# A minibinder against a bacterial VapC toxin

## The starting interface

The target is a bacterial VapC family toxin from a type II toxin-antitoxin system, and the binder has 71 residues.

Target sequence: MKKYLLDTNTIIYALNKGFKFPNNEYLVSIITEIELFSYSNLTKKDEESLELALSKFQSIELTSNIKEETIKTRRKSKIKLPDSIIVATAIVQNATLVTSDKQLINSQIVETISLEQL

Starting design: QESVRERLAEILREGYGESLAFKYLEYQLENRSDEEVLDSAQIFLAYIKDGSERRVLKRFIRALERFIREQ

In silico complex, binder last:
């Protein structure tokens, strides 16, 4: 089984299309969880849907190792802080980043695939 | 710039419904670059099938593209 880190947009795309995830190990950063729940106009139904989707994924804390890797990523690229944490989490966890973000794909800092390539 | 972003947010609110896409785009508008928001909107347009939602999203995309060009 392969490890995949899902970014925020990928989770929203998957929910919108009813994507059925193949049997692999799926990770999310704590930063992605914070972002998904930060919008104040979420209804109870929205929150329940997000909680159900996230229950299928392993949440990865912002550890010292991820902090250090984030700093390296920021120094060698123009990637903004939230995305640098996502990239660094994928590196530290030896995970492929599932993303459609062209900046992250083109950076080639970590291996990426699209949701459709799963 | 602030008034343009509020107009963009108003467009997104017209699309509110079952999907989280419009709420999330509104969040991104305040927290991500305009180019990132545009990319997300284009990707959501590929997946949204409801005609009313598609019309709103297309209006948002056109308005955001114009705003980006005028920067």
């Amino acid at each position: 089984m392969k490890k995949y880190l899902l970014d925020t947009n990928t989770i929203i795309y998957a929910l919108n299309k009813g994507f059925k995830f193949p049997n692999n190990e799926y990770l999310v950063s704590i930063i992605t969880e914070i972002e998904l729940f930060s919008y104040s106009n979420l209804t109870k139904k929205d929150e329940e849907s997000l909680e159900l989707a996230l229950s299928k994924f392993q949440s990865i804390e912002l550890t010292s190792n991820i902090k250090e890797e984030t700093i390296k990523t920021r120094r060698k690229s123009k990637i903004k802080l939230p995305d640098s944490i996502i990239v660094a989490t994928a590196i530290v966890q030896n995970a492929t980043l599932v993303t459609s973000d062209k900046q992250l794909i083109n950076s080639q800092i970590v291996e990426t695939i699209s949701l459709e390539q799963l | 710039q602030e008034s343009v972003r509020e107009r963009l947010a108003e467009i997104l609110r017209e699309g509110y419904g079952e999907s989280l896409a419009f709420k999330y785009l509104e969040y991104q508008l305040e927290n991500r670059s305009d180019e990132e928001v545009l990319d997300s909107a284009q990707i959501f347009l590929a997946y949204i099938k409801d005609g009313s939602e598609r019309r709103v999203l297309k209006r948002f995309i056109r308005a955001l593209e114009r705003f980006i060009r005028e920067q």

The binder lies against the target mainly through helices 2 and 3. Leu20, Tyr24 and Phe44 surround target Ile12, while Lys23, Glu26 and Tyr27 meet target Tyr39. Arg32, in the connecting loop, forms salt bridges with target Glu35 and Asp83, and Tyr47 rests on target Tyr13. All structures and binding outcomes here are predictions, with no measured affinities behind them.

Each candidate is made from the running best and compared with it. Residues belong to the binder unless marked as the target's.

## The aromatic residues and the connecting loop

The first candidate, p.Glu26Ser + p.Tyr27Arg, is predicted to bind more weakly. Glu26 hydrogen-bonds to target Tyr39, and Tyr27 lies against target Glu35, Ser38 and Tyr39. The candidate has no reliable pose, so the loss of these contacts is only a possible cause.

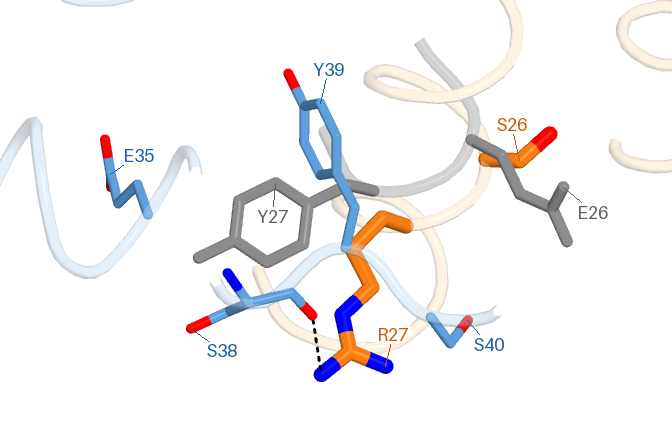
The p.Glu26Ser + p.Tyr27Arg changes near target Glu35, Ser38 and Tyr39, with old side chains gray, new ones orange and target residues blue. The close-ups each come from a single predicted structure, whose polar contacts are dashed; the text counts only contacts that most of the models share.

With p.Phe44Tyr, predicted affinity is essentially unchanged. The ring stays on target Ile12 and adds packing and a hydrogen bond with target Asn9, to no evident benefit. Phe44 is retained.

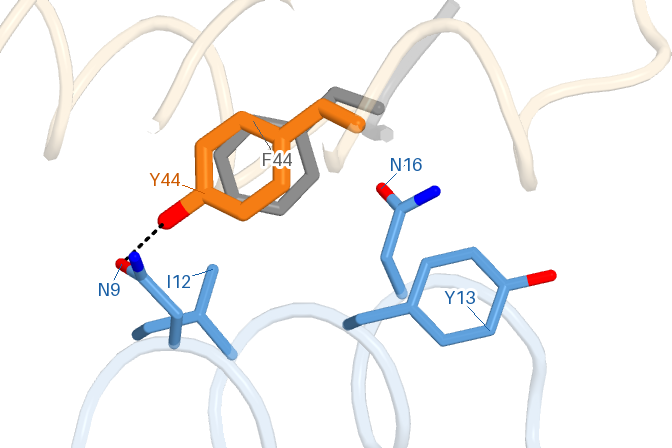
The p.Phe44Tyr change beside target Asn9 and Ile12.

The pair p.Tyr24Leu + p.Ile43Leu is predicted to diminish binding. Tyr24 spans target Thr8, Ile12 and Glu35, and Ile43 touches target Ser100. Leucine may lack the reach and polar tip suited to position 24, but the pose is uncertain.

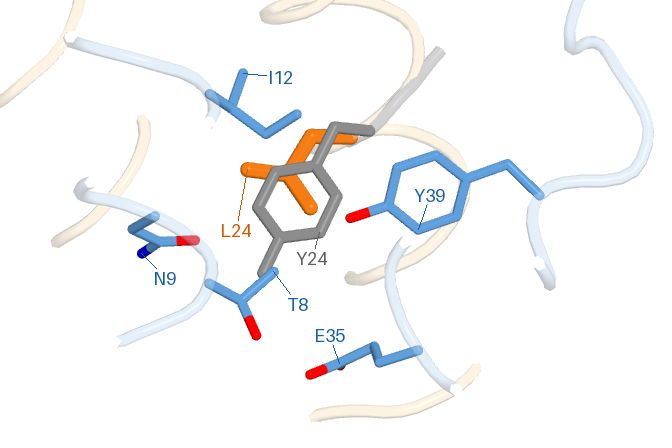
The p.Tyr24Leu change near target Thr8, Ile12 and Glu35.

For p.Arg32Tyr + p.Glu36Ile, the predicted effect is negative, and no dependable pose emerges. Removing Glu36 should ease repulsion from target Asp83, but removing Arg32 takes away the charge that pairs with this acidic patch.

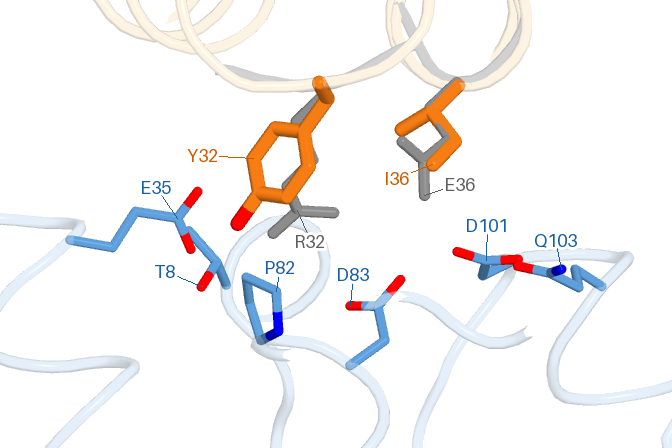
The p.Arg32Tyr + p.Glu36Ile changes, overlaid on the earlier pose, near target Glu35 and Asp83.

## The binding faces of helices 2 and 3

The candidate p.Ala21Phe + p.Ile43Asn is predicted to bind more tightly and becomes the running best. Where alanine only grazes the surface, Phe21 covers target Ile12, Tyr13 and Asn16. Asn43 keeps the contact with target Ser100, while Leu20 leaves target Leu50. Burial of the new ring is a plausible source of the gain, though neither change is tested alone.

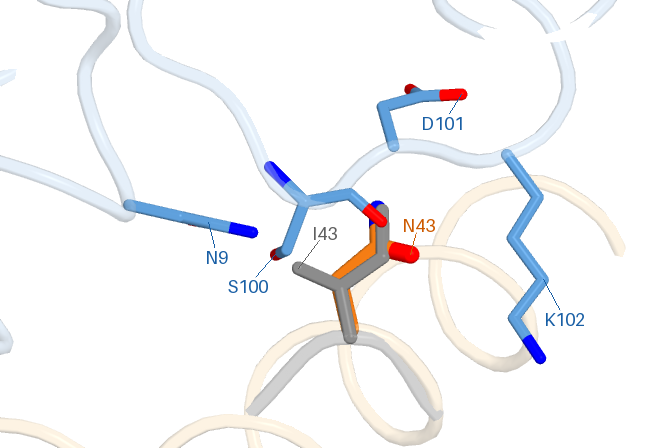
The p.Ile43Asn change near target Ser100, with the old binder overlaid on the new pose.

Predicted affinity is lower for p.Arg32Tyr + p.Glu36Gln, which cannot be placed with confidence. Glu36 only brushes target Lys80 in the running best, so losing the Arg32 salt bridge to target Glu35 seems the likelier cost.

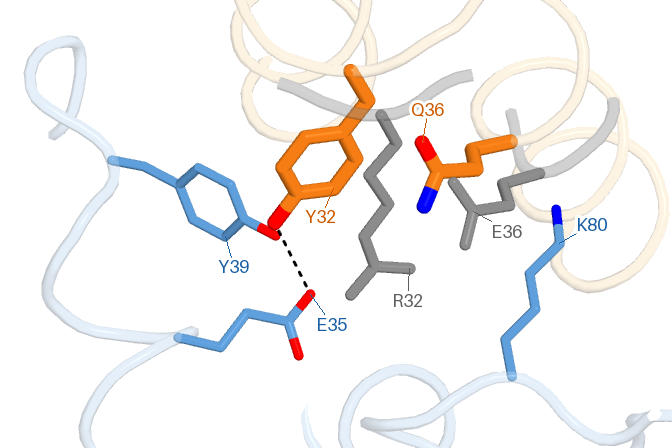
The p.Arg32Tyr + p.Glu36Gln changes near target Glu35 and Lys80.

The combination p.Lys23Leu + p.Tyr47Met is predicted to destabilize the complex sharply. Lys23 touches target Tyr39 and pairs with target Asp46, while Tyr47 lies against target Tyr13, Ser100 and Glu116. Both replacements are nonpolar in partly charged surroundings, but without a reliable pose their effects are unclear.

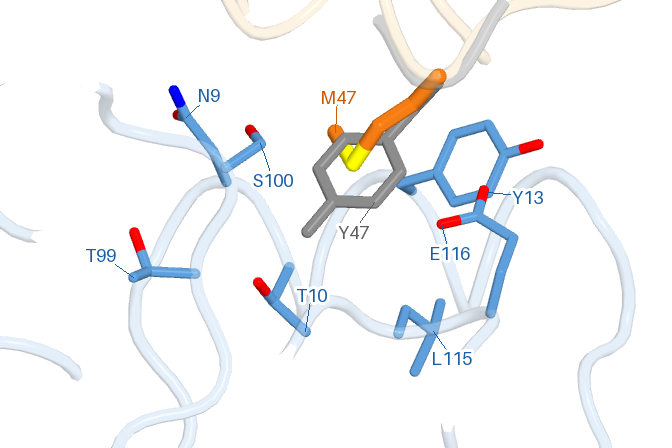
The p.Tyr47Met change, overlaid on the earlier pose, near target Tyr13 and Glu116.

For p.Phe44Lys + p.Ala46Gly, predicted affinity is much lower and the pose is unresolved. Phe44 rests on target Asn9, whereas Ala46 makes no lasting contact. A charge in place of the ring may disrupt packing, and glycine may loosen helix 3.

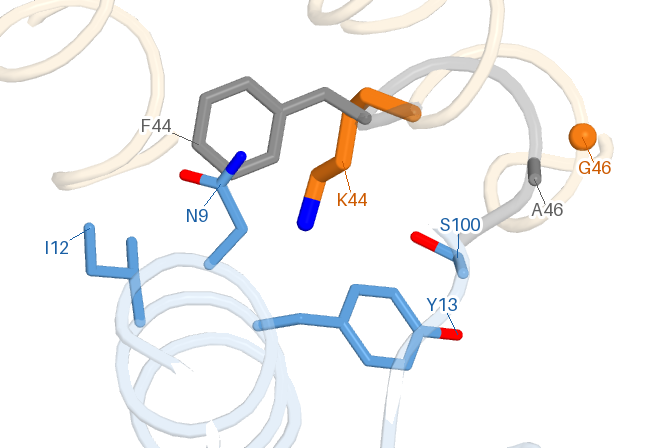
The p.Phe44Lys + p.Ala46Gly changes, with target Asn9, Ile12 and Tyr13.

The pair p.Tyr24Arg + p.Glu36Gln is predicted to boost binding greatly and is carried forward. Tyr24 lies against target Ile12 and Glu35. Arg24 extends along target Thr8, Ile12 and Tyr39, hydrogen-bonds to target Asn9 and forms a salt bridge with target Glu35. Gln36 trades a glancing contact for hydrogen bonds to target Asp83 and Gln103. Both changes plausibly suit the acidic surface, one adding positive charge and the other removing negative charge. Elsewhere, Leu20 regains target Leu50, Asp39 meets target Lys102, and Glu26 leaves target Tyr39.

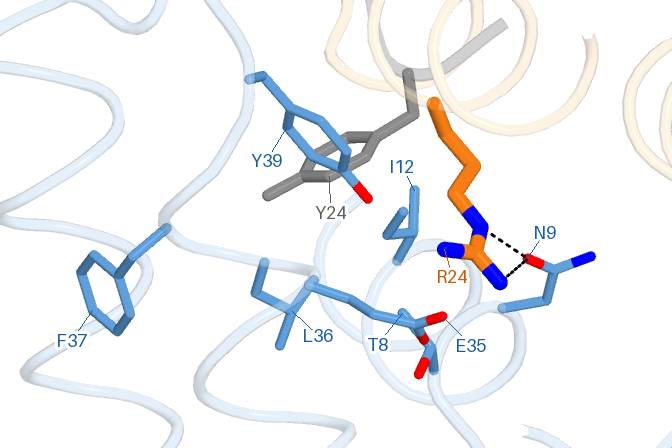
The p.Tyr24Arg change among target Thr8, Asn9, Ile12, Glu35 and Tyr39.

## The rim and the Tyr13 patch

The predicted effect of p.Gln42Arg is neutral, and Gln42 stays. Glutamine just reaches target Lys102 and arginine holds no contact, suggesting that this position contributes little.

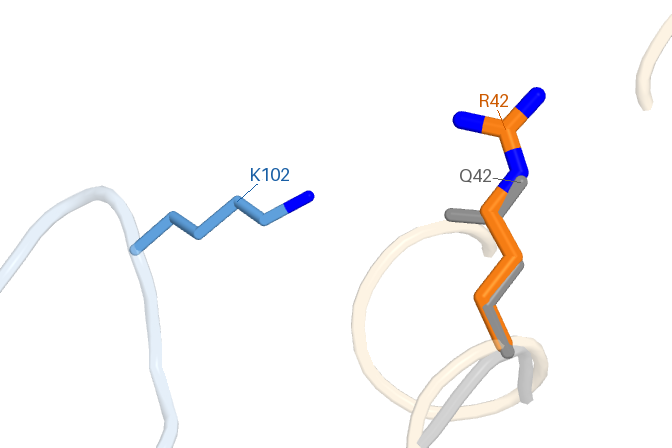
The p.Gln42Arg change near target Lys102.

The change p.Gly15Pro is predicted to stabilize the complex and joins the running best. Neither residue has a persistent target contact, so proline may act by stiffening the loop before helix 2. Leu20 now reaches target Tyr39, and Lys23 gains packing on target Leu42 while losing a hydrogen bond to the backbone of target Asn41.

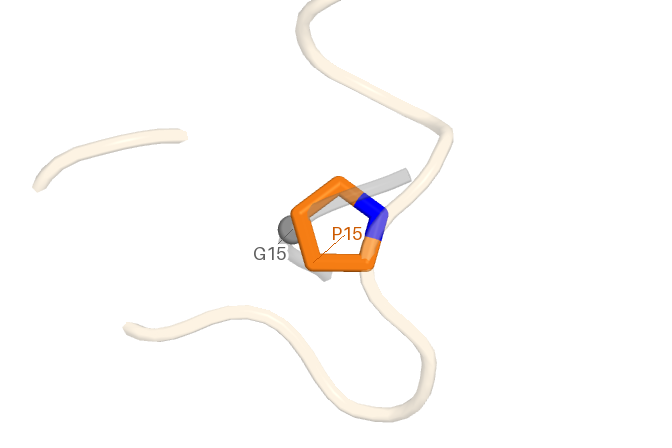
The p.Gly15Pro change, with no target residue close enough to draw.

With p.Lys23Arg + p.Asp39Asn, the binder is predicted to bind more weakly. Arg23 keeps target Tyr39 but loses target Asn41, Leu42 and the Asp46 salt bridge. Asn39 retains packing and a backbone hydrogen bond with target Lys102, but not the salt bridge. Relief from the like charge of target Asp101 apparently does not compensate.

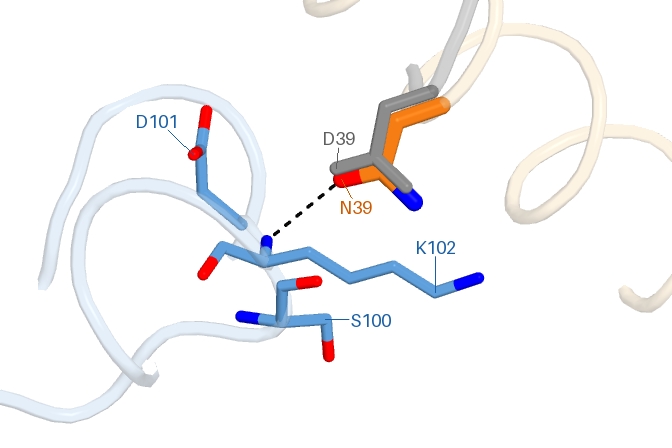
The p.Asp39Asn change beside target Asp101 and Lys102.

The predicted effect of p.Phe21Met + p.Arg32His is strongly negative. Met21 keeps only target Asn16, giving up target Ile12 and Tyr13, although Phe44 returns to target Ile12. His32, shorter and mostly uncharged, loses both the salt bridges and the packing on target Pro82. Either change could account for the decline.

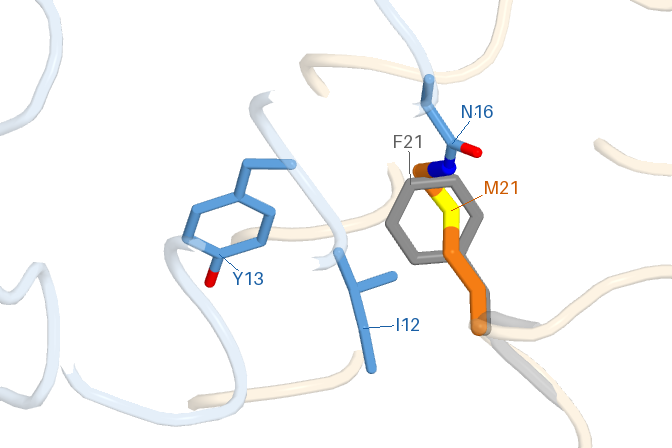
The p.Phe21Met change beside target Ile12, Tyr13 and Asn16.

Predicted affinity barely moves with p.Val37Thr + p.Tyr47Glu, and neither change is kept. Position 37 stays off the target. Glu47 preserves packing on target Tyr13 and forms a salt bridge with target Lys17, but replaces a hydrogen bond to target Glu116 with like-charge proximity. These effects may cancel.

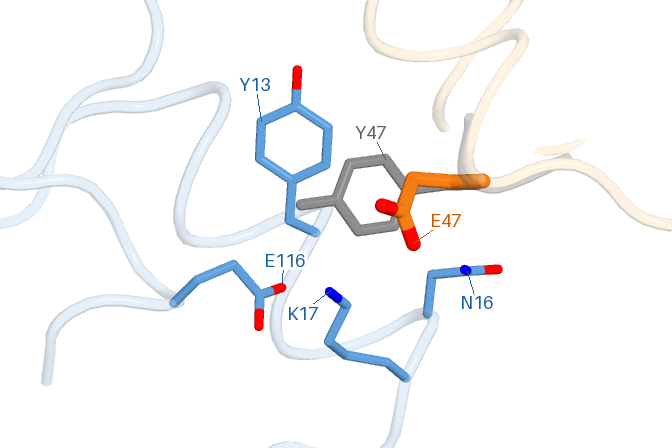
The p.Tyr47Glu change near target Tyr13, Lys17 and Glu116.

## The charged and polar contacts

The candidate p.Lys23Ala + p.Ser33Ala is predicted to diminish binding severely. Ala23 retains only target Tyr39, and position 33 loses a faint contact with target Lys80. The binder shifts, separating Leu20 from target Tyr39, Phe21 from target Asn16 and Arg32 from target Glu35. A long side chain at 23 may help hold helix 2 in place.

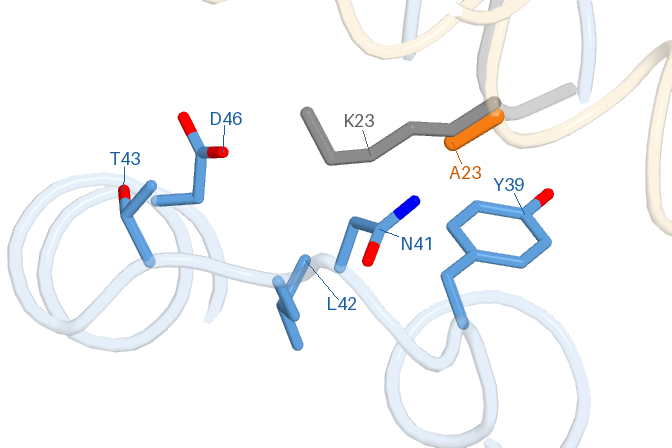
The p.Lys23Ala change near target Tyr39, Leu42 and Asp46.

For p.Lys23Arg + p.Tyr47Glu, predicted affinity is higher, and both changes enter the running best. Arg23 again keeps only target Tyr39, and Glu47 again pairs with target Lys17 close to target Glu116. The contacts do not explain why these changes help together when neither did with its earlier partner. The result does suggest that the salt bridge to target Asp46 is dispensable and that p.Asp39Asn contributed to the earlier loss.

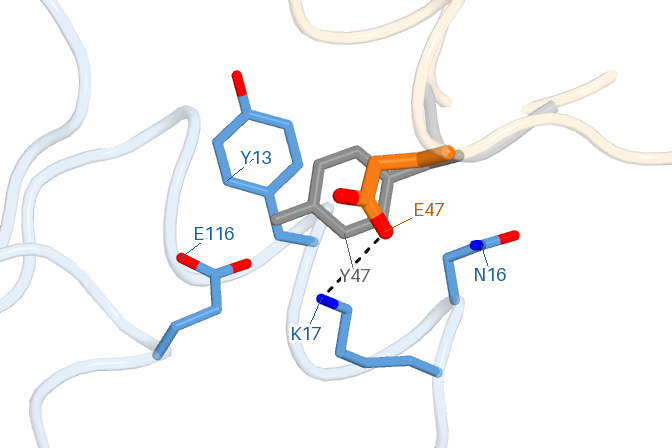
The p.Tyr47Glu change beside target Tyr13, Lys17 and Glu116.

On its own, p.Arg32Tyr is predicted to destabilize the complex. Tyrosine preserves packing on target Pro82 and Asp83 and hydrogen-bonds to target Glu35, but cannot form arginine's salt bridges. This points to charge as the key property, consistent with every replacement at 32.

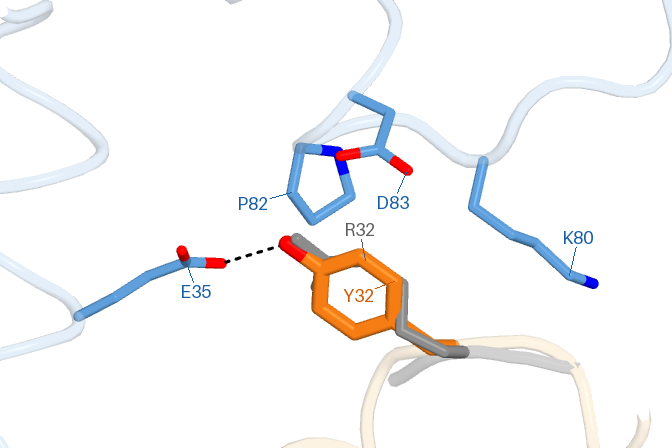
The p.Arg32Tyr change near target Glu35, Pro82 and Asp83.

The pair p.Glu26Gln + p.Gln36His is predicted to bind far more weakly. Position 26 is off the target before and after. His36 keeps target Gln103 but loses hydrogen bonds to target Asp83 and Asp101, perhaps because its ring cannot match the amide's geometry. Phe44 also leaves target Tyr13, and new polar contacts from Arg23 and Asn43 do not rescue the candidate.

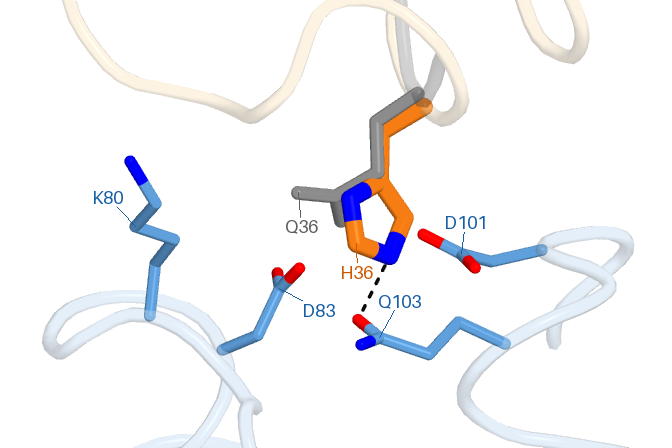
The p.Gln36His change near target Asp83, Asp101 and Gln103.

## The final interface

The best design overall carries p.Gly15Pro + p.Ala21Phe + p.Lys23Arg + p.Tyr24Arg + p.Glu36Gln + p.Ile43Asn + p.Tyr47Glu. Its modelled interface is confident, and it is predicted to bind far more tightly than the starting design.

Final design: QESVRERLAEILREPYGESLFFRRLEYQLENRSDEQVLDSAQNFLAEIKDGSERRVLKRFIRALERFIREQ

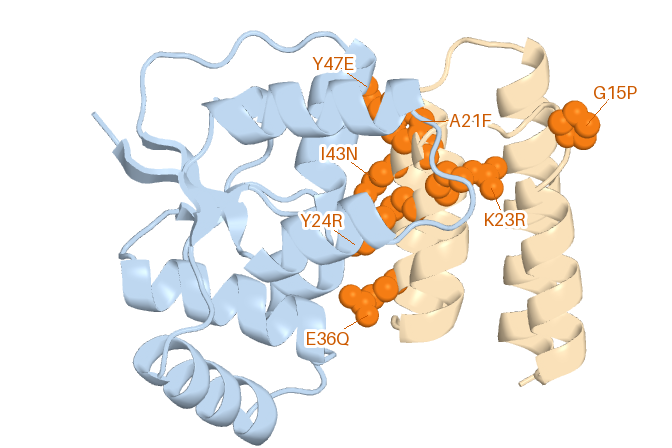
The final complex, with the target pale blue, the binder pale orange and changed side chains as orange spheres.

The predictions favor a nonpolar core flanked by matched charges. Leu20, Phe21 and an aromatic residue at 44 cover the region around target Ile12 and Tyr13, while Tyr27 and a long, basic residue at 23 meet target Tyr39. The acidic surface around target Glu35, Asp83 and Asp101 suits arginine at 24 and 32 and glutamine at 36. Asp39 complements target Lys102, Asn43 hydrogen-bonds to the backbone of target Ser100, and Glu47 pairs with target Lys17 when combined with Arg23. Proline is favored at 15.

The clearest change to avoid is loss of the positive charge at 32. On the evidence of paired changes, the predictions also disfavor losing the rings at 21, 27 or 44, nonpolar residues at 23 or 24, histidine at 36 and a neutral residue at 39.